Side-chain recognition between a minibinder and a hemerythrin-like protein

The starting design is a 66-residue minibinder that lays its first helix across a largely helical surface of a hemerythrin-like domain-containing protein from Actinomycetes.

Target sequence: MADIIDLIYADHDWLRRQFFRLDDAQSAEDLAAIWDALGTRLDAHADAEETVFYPALLKHGGREDPGNPEGDPEDETEDAITDHNAIRDAVRESRRHQPGSEKWFEAVNKARSENGSHLDEEEREAMPDFIKSASLELRHELGMKWLRFYAEHDTSRGIDTADKDSDEYIDKHS

Starting binder sequence: MSLRERFKKKYAKDRAYDMFQYYYDRNGPEAIDIVYEKIGDAEVMRKIIEEFPDDIRDEVLYYLRR

Structure prediction before any mutation:
Amino acid sequence: MADIIDLIYADHDWLRRQFFRLDDAQSAEDLAAIWDALGTRLDAHADAEETVFYPALLKHGGREDPGNPEGDPEDETEDAITDHNAIRDAVRESRRHQPGSEKWFEAVNKARSENGSHLDEEEREAMPDFIKSASLELRHELGMKWLRFYAEHDTSRGIDTADKDSDEYIDKHS
Amino acid sequence: MSLRERFKKKYAKDRAYDMFQYYYDRNGPEAIDIVYEKIGDAEVMRKIIEEFPDDIRDEVLYYLRR
Repeated sequence: MADIIDLIYADHDWLRRQFFRLDDAQSAEDLAAIWDALGTRLDAHADAEETVFYPALLKHGGREDPGNPEGDPEDETEDAITDHNAIRDAVRESRRHQPGSEKWFEAVNKARSENGSHLDEEEREAMPDFIKSASLELRHELGMKWLRFYAEHDTSRGIDTADKDSDEYIDKHS
Repeated sequence: MSLRERFKKKYAKDRAYDMFQYYYDRNGPEAIDIVYEKIGDAEVMRKIIEEFPDDIRDEVLYYLRR
């Protein structure tokens, strides 16, 4: 049975492994190929979370849950949008430079740092909060929407890479 | 040292932290040994331990003392 939590973890796992491969790459050609795939998935993953996961977190996140008084879907979403903006900006900057150049490495490693912090915070806060507040049926329904999102956006086409205002985003999806 | 290797060293802490999160989800606190084997730099390992959440840092330090 599809579960959006498992599918997000699968993306996180894949993203981490590509950064490990990038670290081991020996040529500019290999750096470019790995980064093209990795940067594309970073953008797609952020858009998938913003389209499917975070709207559901804001709607069903259990703001009044006494078992998690520090959980706050609006704060978690604000942090995620901020992180996603930083990651998208770094991916965009990297595409302005030759793979393997100094400025390319600066942008790629900015994306690595921002993504690493984002994945860690999401896995420790937003995802556990959603697990506590959402039914297995809702997680399944979102898992199917997640699979459909990727089916419709199999390439970078149709992926929204614009920076977003977190308050505006939260207002739109509340 | 090549440009690639210079950036790997410059961002070694970020690399090590990401590796730790990956292996910690799979192996628990033993991840610290796995990452140290791959990174090979005790100073980097000290730096990432300082940045762990308190509960994870305590768990890792307990593991290292056993």

At one end of this helix, binder L3, R4 and F7 gather around target F105. In the middle, binder R15 pairs with target D23, while binder M19 and Y22 cover target F20. At the far end, binder R26 pairs with target D13. Outside the helix, binder P53 and D55 meet target R124. All structures and effects on binding described here come from computation, not experiment. Each step modifies the best design so far and is compared with it.

In step 1, F7W is predicted to be deleterious. The phenylalanine rests against target E102, F105 and E106, whereas the tryptophan variant cannot be placed reliably on the target. The larger ring may not fit this site, and F7 stays.

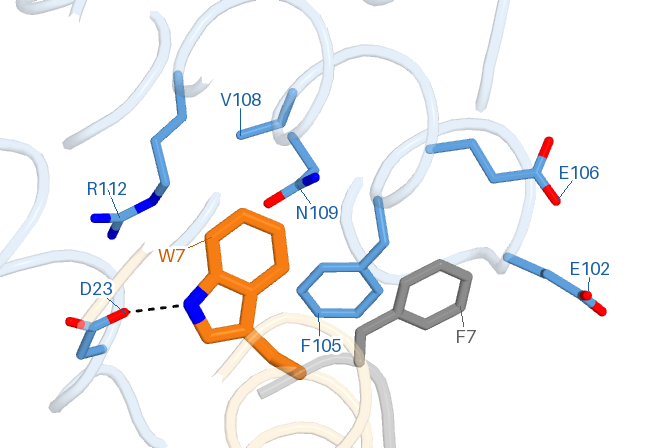
F7W near target E102, F105 and E106, with the old side chain gray, the new one orange and target residues blue. These views use one predicted model apiece and draw its polar contacts as dashes; the text follows the consensus of the predictions, so the two can differ.

In step 2, D25R is expected to enhance affinity greatly. The aspartate lies close to the like charge of target E123. Arginine instead reaches target Y9 and forms a salt bridge with target D13, so the gain plausibly comes from exchanging repulsion for attraction and packing. Elsewhere, binder Y17 settles against target D120, and binder D18 loses its salt bridge to target R112. This becomes the best design so far.

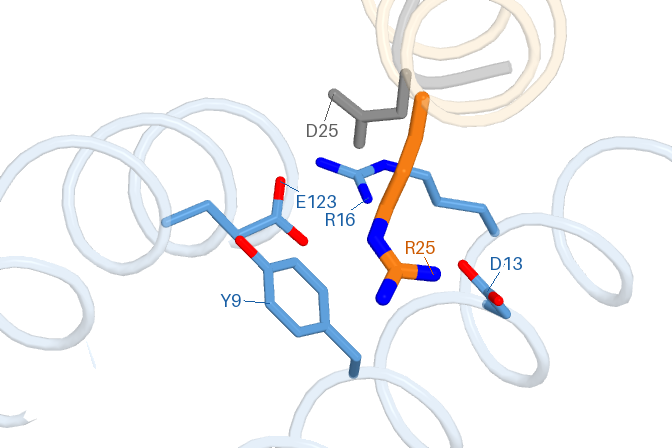
D25R with target Y9, D13, R16 and E123.

Step 3, D18S+Y22E, is predicted to destabilize the complex severely and is dropped. Binder D18 only grazes the target, but Y22 lies across target D13, R16, R17 and F20. Losing that ring is a plausible cause, although the variant has no dependable modelled arrangement and the two mutations are not separated.

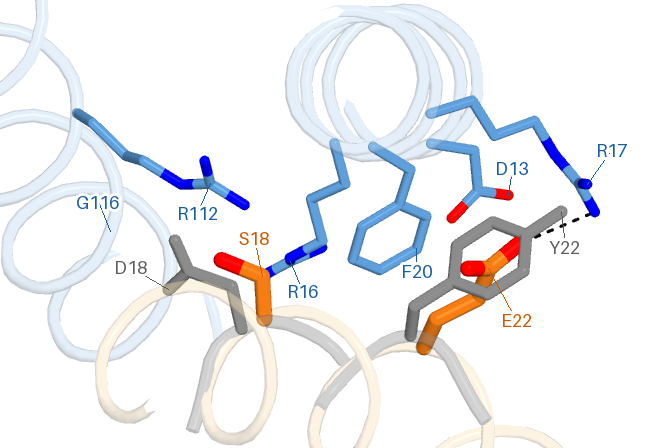
D18S+Y22E with target D13, R16, R17, F20 and R112.

Step 4, L3G+R25M, is predicted to be strongly deleterious. Glycine removes the leucine that contacts target S101, E102 and F105, and it generally weakens helices. Methionine cannot keep the arginine's salt bridge to target D13. The binder's placement becomes uncertain, either mutation could be responsible, and neither is kept.

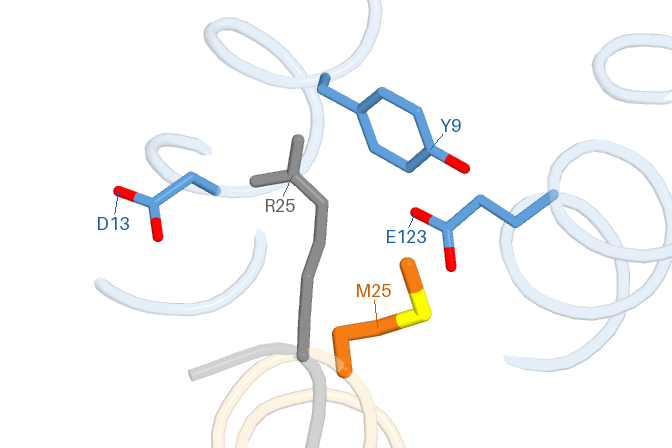
R25M with target Y9, D13 and E123.

In step 5, Y11I is expected to reduce affinity sharply. Isoleucine preserves the contact with target N109 and adds one with target R112, but its neighbours suffer. Binder K8 loses its hydrogen bond to the backbone of target D23, binder D14 loses its bond to target S113, and binder R15 leaves target R112. The tyrosine, which stays, may support the seating of this whole stretch.

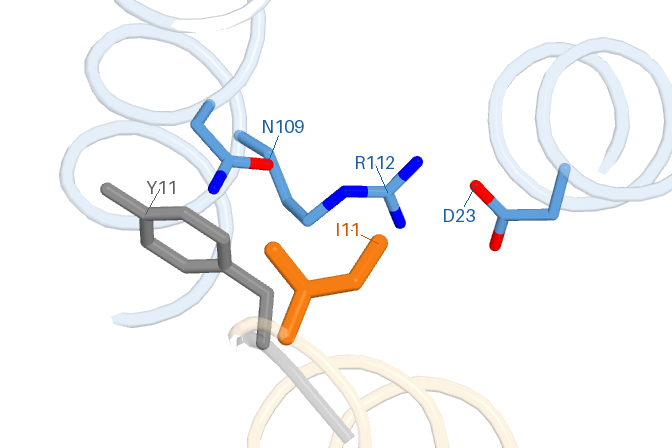
Y11I with target D23, N109 and R112.

Step 6, F7R, is predicted to destabilize the complex greatly. Arginine still touches target F105 and hydrogen-bonds to the target backbone at D23 and A25. However, it gives up target E102 and E106, and binder L3 loses its packing as well. The new polar contacts apparently cannot replace the snug fit of leucine and phenylalanine, so F7 is retained.

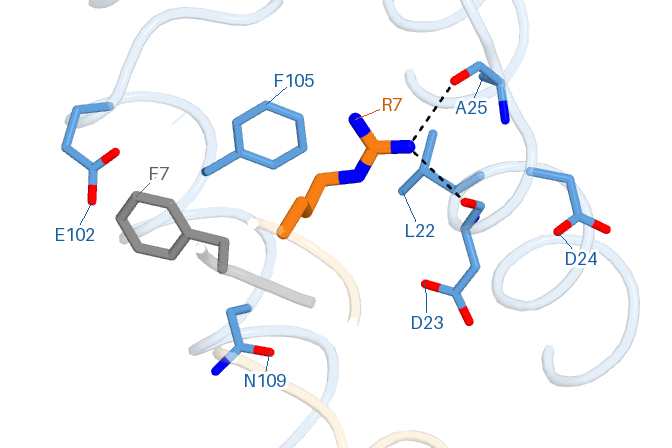
F7R with target D23, A25, E102 and F105.

In step 7, Y17K+M19E is predicted to be deleterious and is set aside. Binder Y17 touches and hydrogen-bonds to target D120, whereas lysine finds no lasting partner. Glutamate remains against target F20, but places a charge where methionine offers a nonpolar surface. Either change could account for the loss, which occurs even though binder D18 regains its salt bridge to target R112.

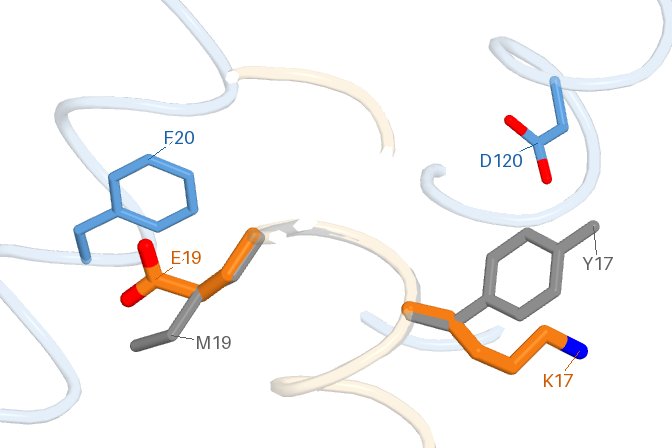
Y17K+M19E with target F20 and D120.

Step 8, D18T, is expected to reduce affinity substantially. Threonine rests against target R16, which the aspartate only brushes, and binder Q21 gains contacts while binder Y17 loses its packing against target D120. These changes do not readily explain so large a penalty, though a β-branched residue may sit poorly in the helix. D18 stays.

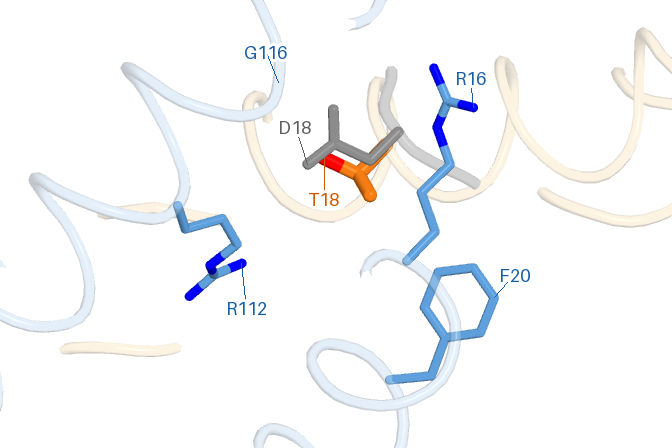
D18T with target R16, F20, R112 and G116.

In step 9, R15V is predicted to be highly deleterious. Valine still touches target D23 and R112 but cannot form the salt bridge to D23, and binder K8 loses its hydrogen bond to the same residue. Charge pairing therefore seems to matter more here than contact alone, and the arginine remains.

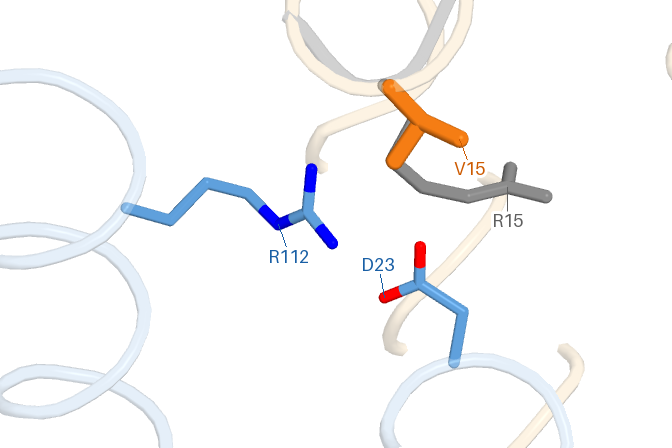
R15V with target D23 and R112.

Step 10, R25V, is predicted to destabilize the complex markedly and is discarded. The short valine keeps neither the contact with target Y9 nor the salt bridge to target D13. Merely avoiding a negative charge at this position appears insufficient: the side chain probably has to reach the target.

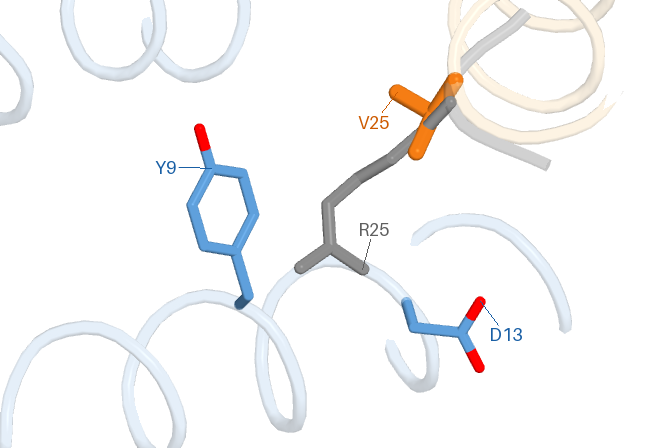
R25V with target Y9 and D13.

In step 11, R4Q+Y17K is predicted to be beneficial. Binder R4 hydrogen-bonds to the backbone of target D23. Glutamine extends this bonding to the backbone of target L22 and A25 while staying against target F105. Its amide, both donor and acceptor, may suit the exposed backbone where a target helix gives way to a loop. Binder K17 again gives up target D120, so the contacts point to glutamine as the source of the gain, but no variant isolates it. Both mutations pass into the best design so far.

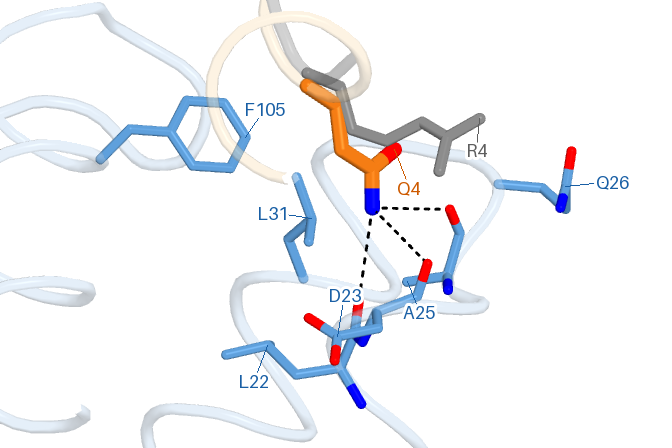
R4Q with target L22, D23, A25 and F105.

Step 12, Y22E on its own, is expected to reduce affinity greatly. Glutamate still touches target R17 and F20 and even forms a salt bridge with R17. It also loses the packing against target D13 and R16 and brings a negative charge close to D13. A broad, uncharged ring seems better suited to this patch of mixed charges, and Y22 is kept.

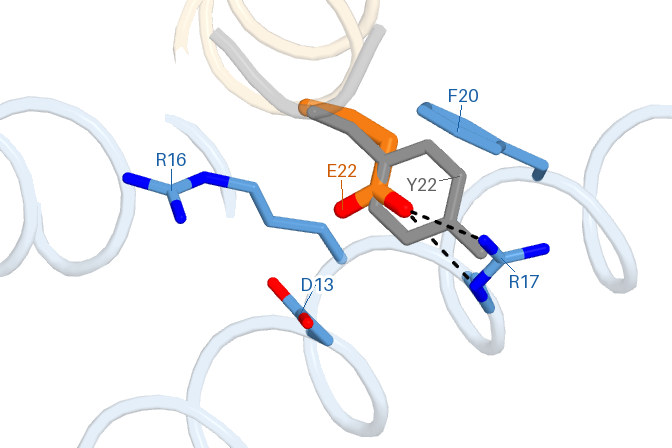
Y22E with target D13, R16, R17 and F20.

In step 13, L3I is predicted to be neutral. Isoleucine maintains the contacts with target E102 and F105 and loses the one with target S101, suggesting that the site tolerates some variation in aliphatic shape. The best design so far keeps leucine.

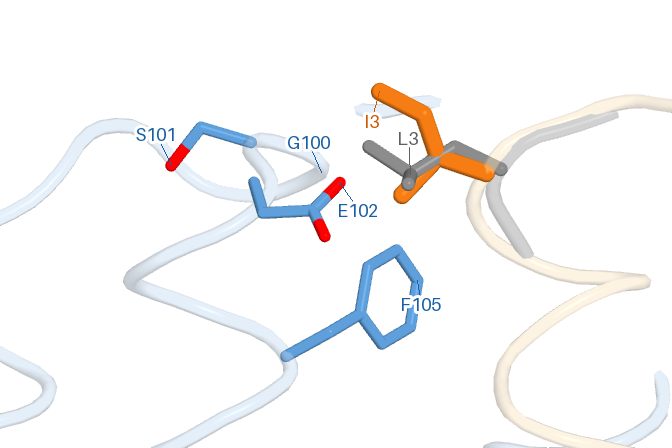
L3I with target S101, E102 and F105.

Step 14, R25I+R26K, is expected to leave affinity about unchanged and is not adopted. Isoleucine loses the salt bridge to target D13 but, unlike valine, reaches target Y9. Lysine preserves the pairing of binder position 26 with target D13 without the arginine's close approach to target R17. Losses and gains may cancel, and the charge at position 25 appears dispensable in this combination.

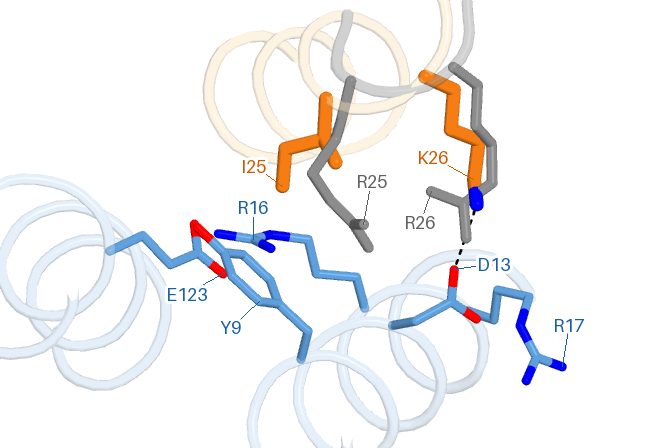
R25I+R26K with target Y9, D13 and R17.

In step 15, Q4I is predicted to be strongly deleterious. The isoleucine side chain cannot hydrogen-bond to the target backbone, and it leaves target F105 for S27 and L31. Binder L3 loses its contacts too, which suggests that a polar residue at position 4 helps hold this end of the helix in place. Q4 stays.

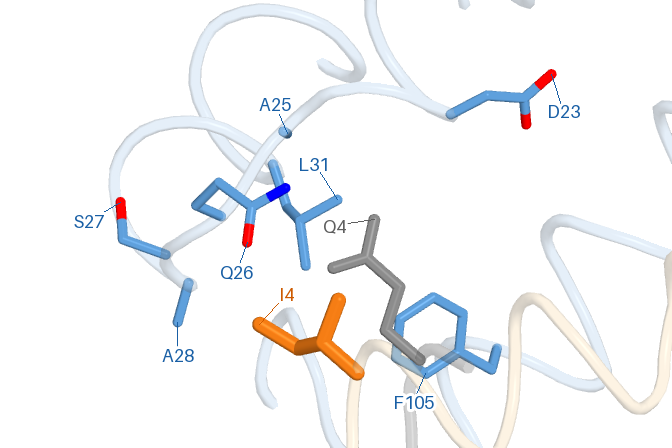
Q4I with target D23, A25, S27, L31 and F105.

Step 16, Q21S, is predicted to stabilize the complex and is carried forward. Serine keeps the hydrogen bond to target D120 while giving up the glutamine's packing against it. The contacts alone do not explain the gain, although a shorter side chain may make the same bond with less loss of flexibility.

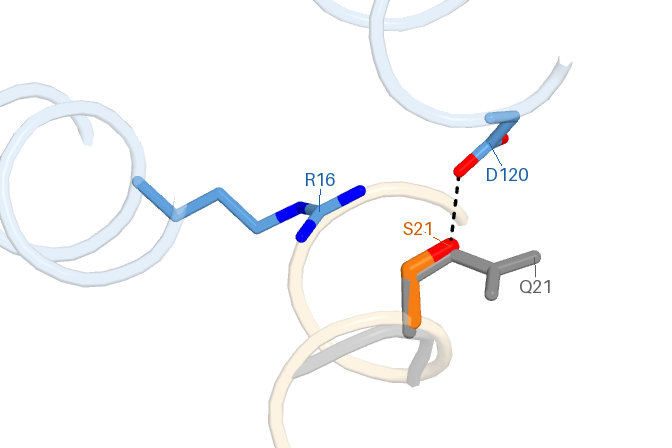
Q21S with target R16 and D120.

The best design overall carries R4Q+Y17K+Q21S+D25R. Its interface is modelled with confidence, and it is predicted to bind far better than the starting design.

Final binder sequence: MSLQERFKKKYAKDRAKDMFSYYYRRNGPEAIDIVYEKIGDAEVMRKIIEEFPDDIRDEVLYYLRR

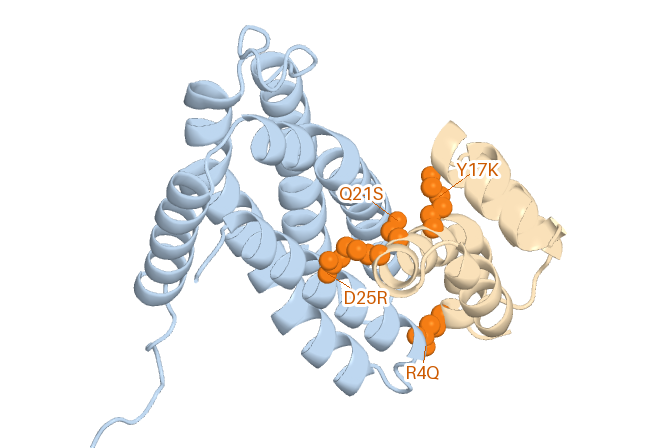
The final complex, with the target pale blue, the binder pale orange and the side chains that differ from the start as orange spheres.

The predictions favor a binder helix anchored around target F105 at one end and target Y9 and D13 at the other. At the first site, they favor leucine or isoleucine at binder position 3, phenylalanine at 7, and a side chain such as glutamine at 4 that can hydrogen-bond to the target backbone. Along the middle, they favor tyrosine at binder position 11, arginine at 15 to pair with target D23, aspartate over threonine at 18, and a small hydrogen-bonding residue at 21 facing target D120. Target F20 is best covered by tyrosine at binder position 22 and, less certainly, a nonpolar residue at 19. Binder position 25 does best when it reaches target Y9, with a positive residue at 26, or at both 25 and 26, to meet target D13.

The predictions disfavor acidic residues at binder positions 22 and 25, tryptophan or arginine at 7, isoleucine at 4 or 11, and valine at 15 or 25. They also caution against accepting a new salt bridge or hydrogen bond at the cost of the aromatic packing at binder positions 7 and 22.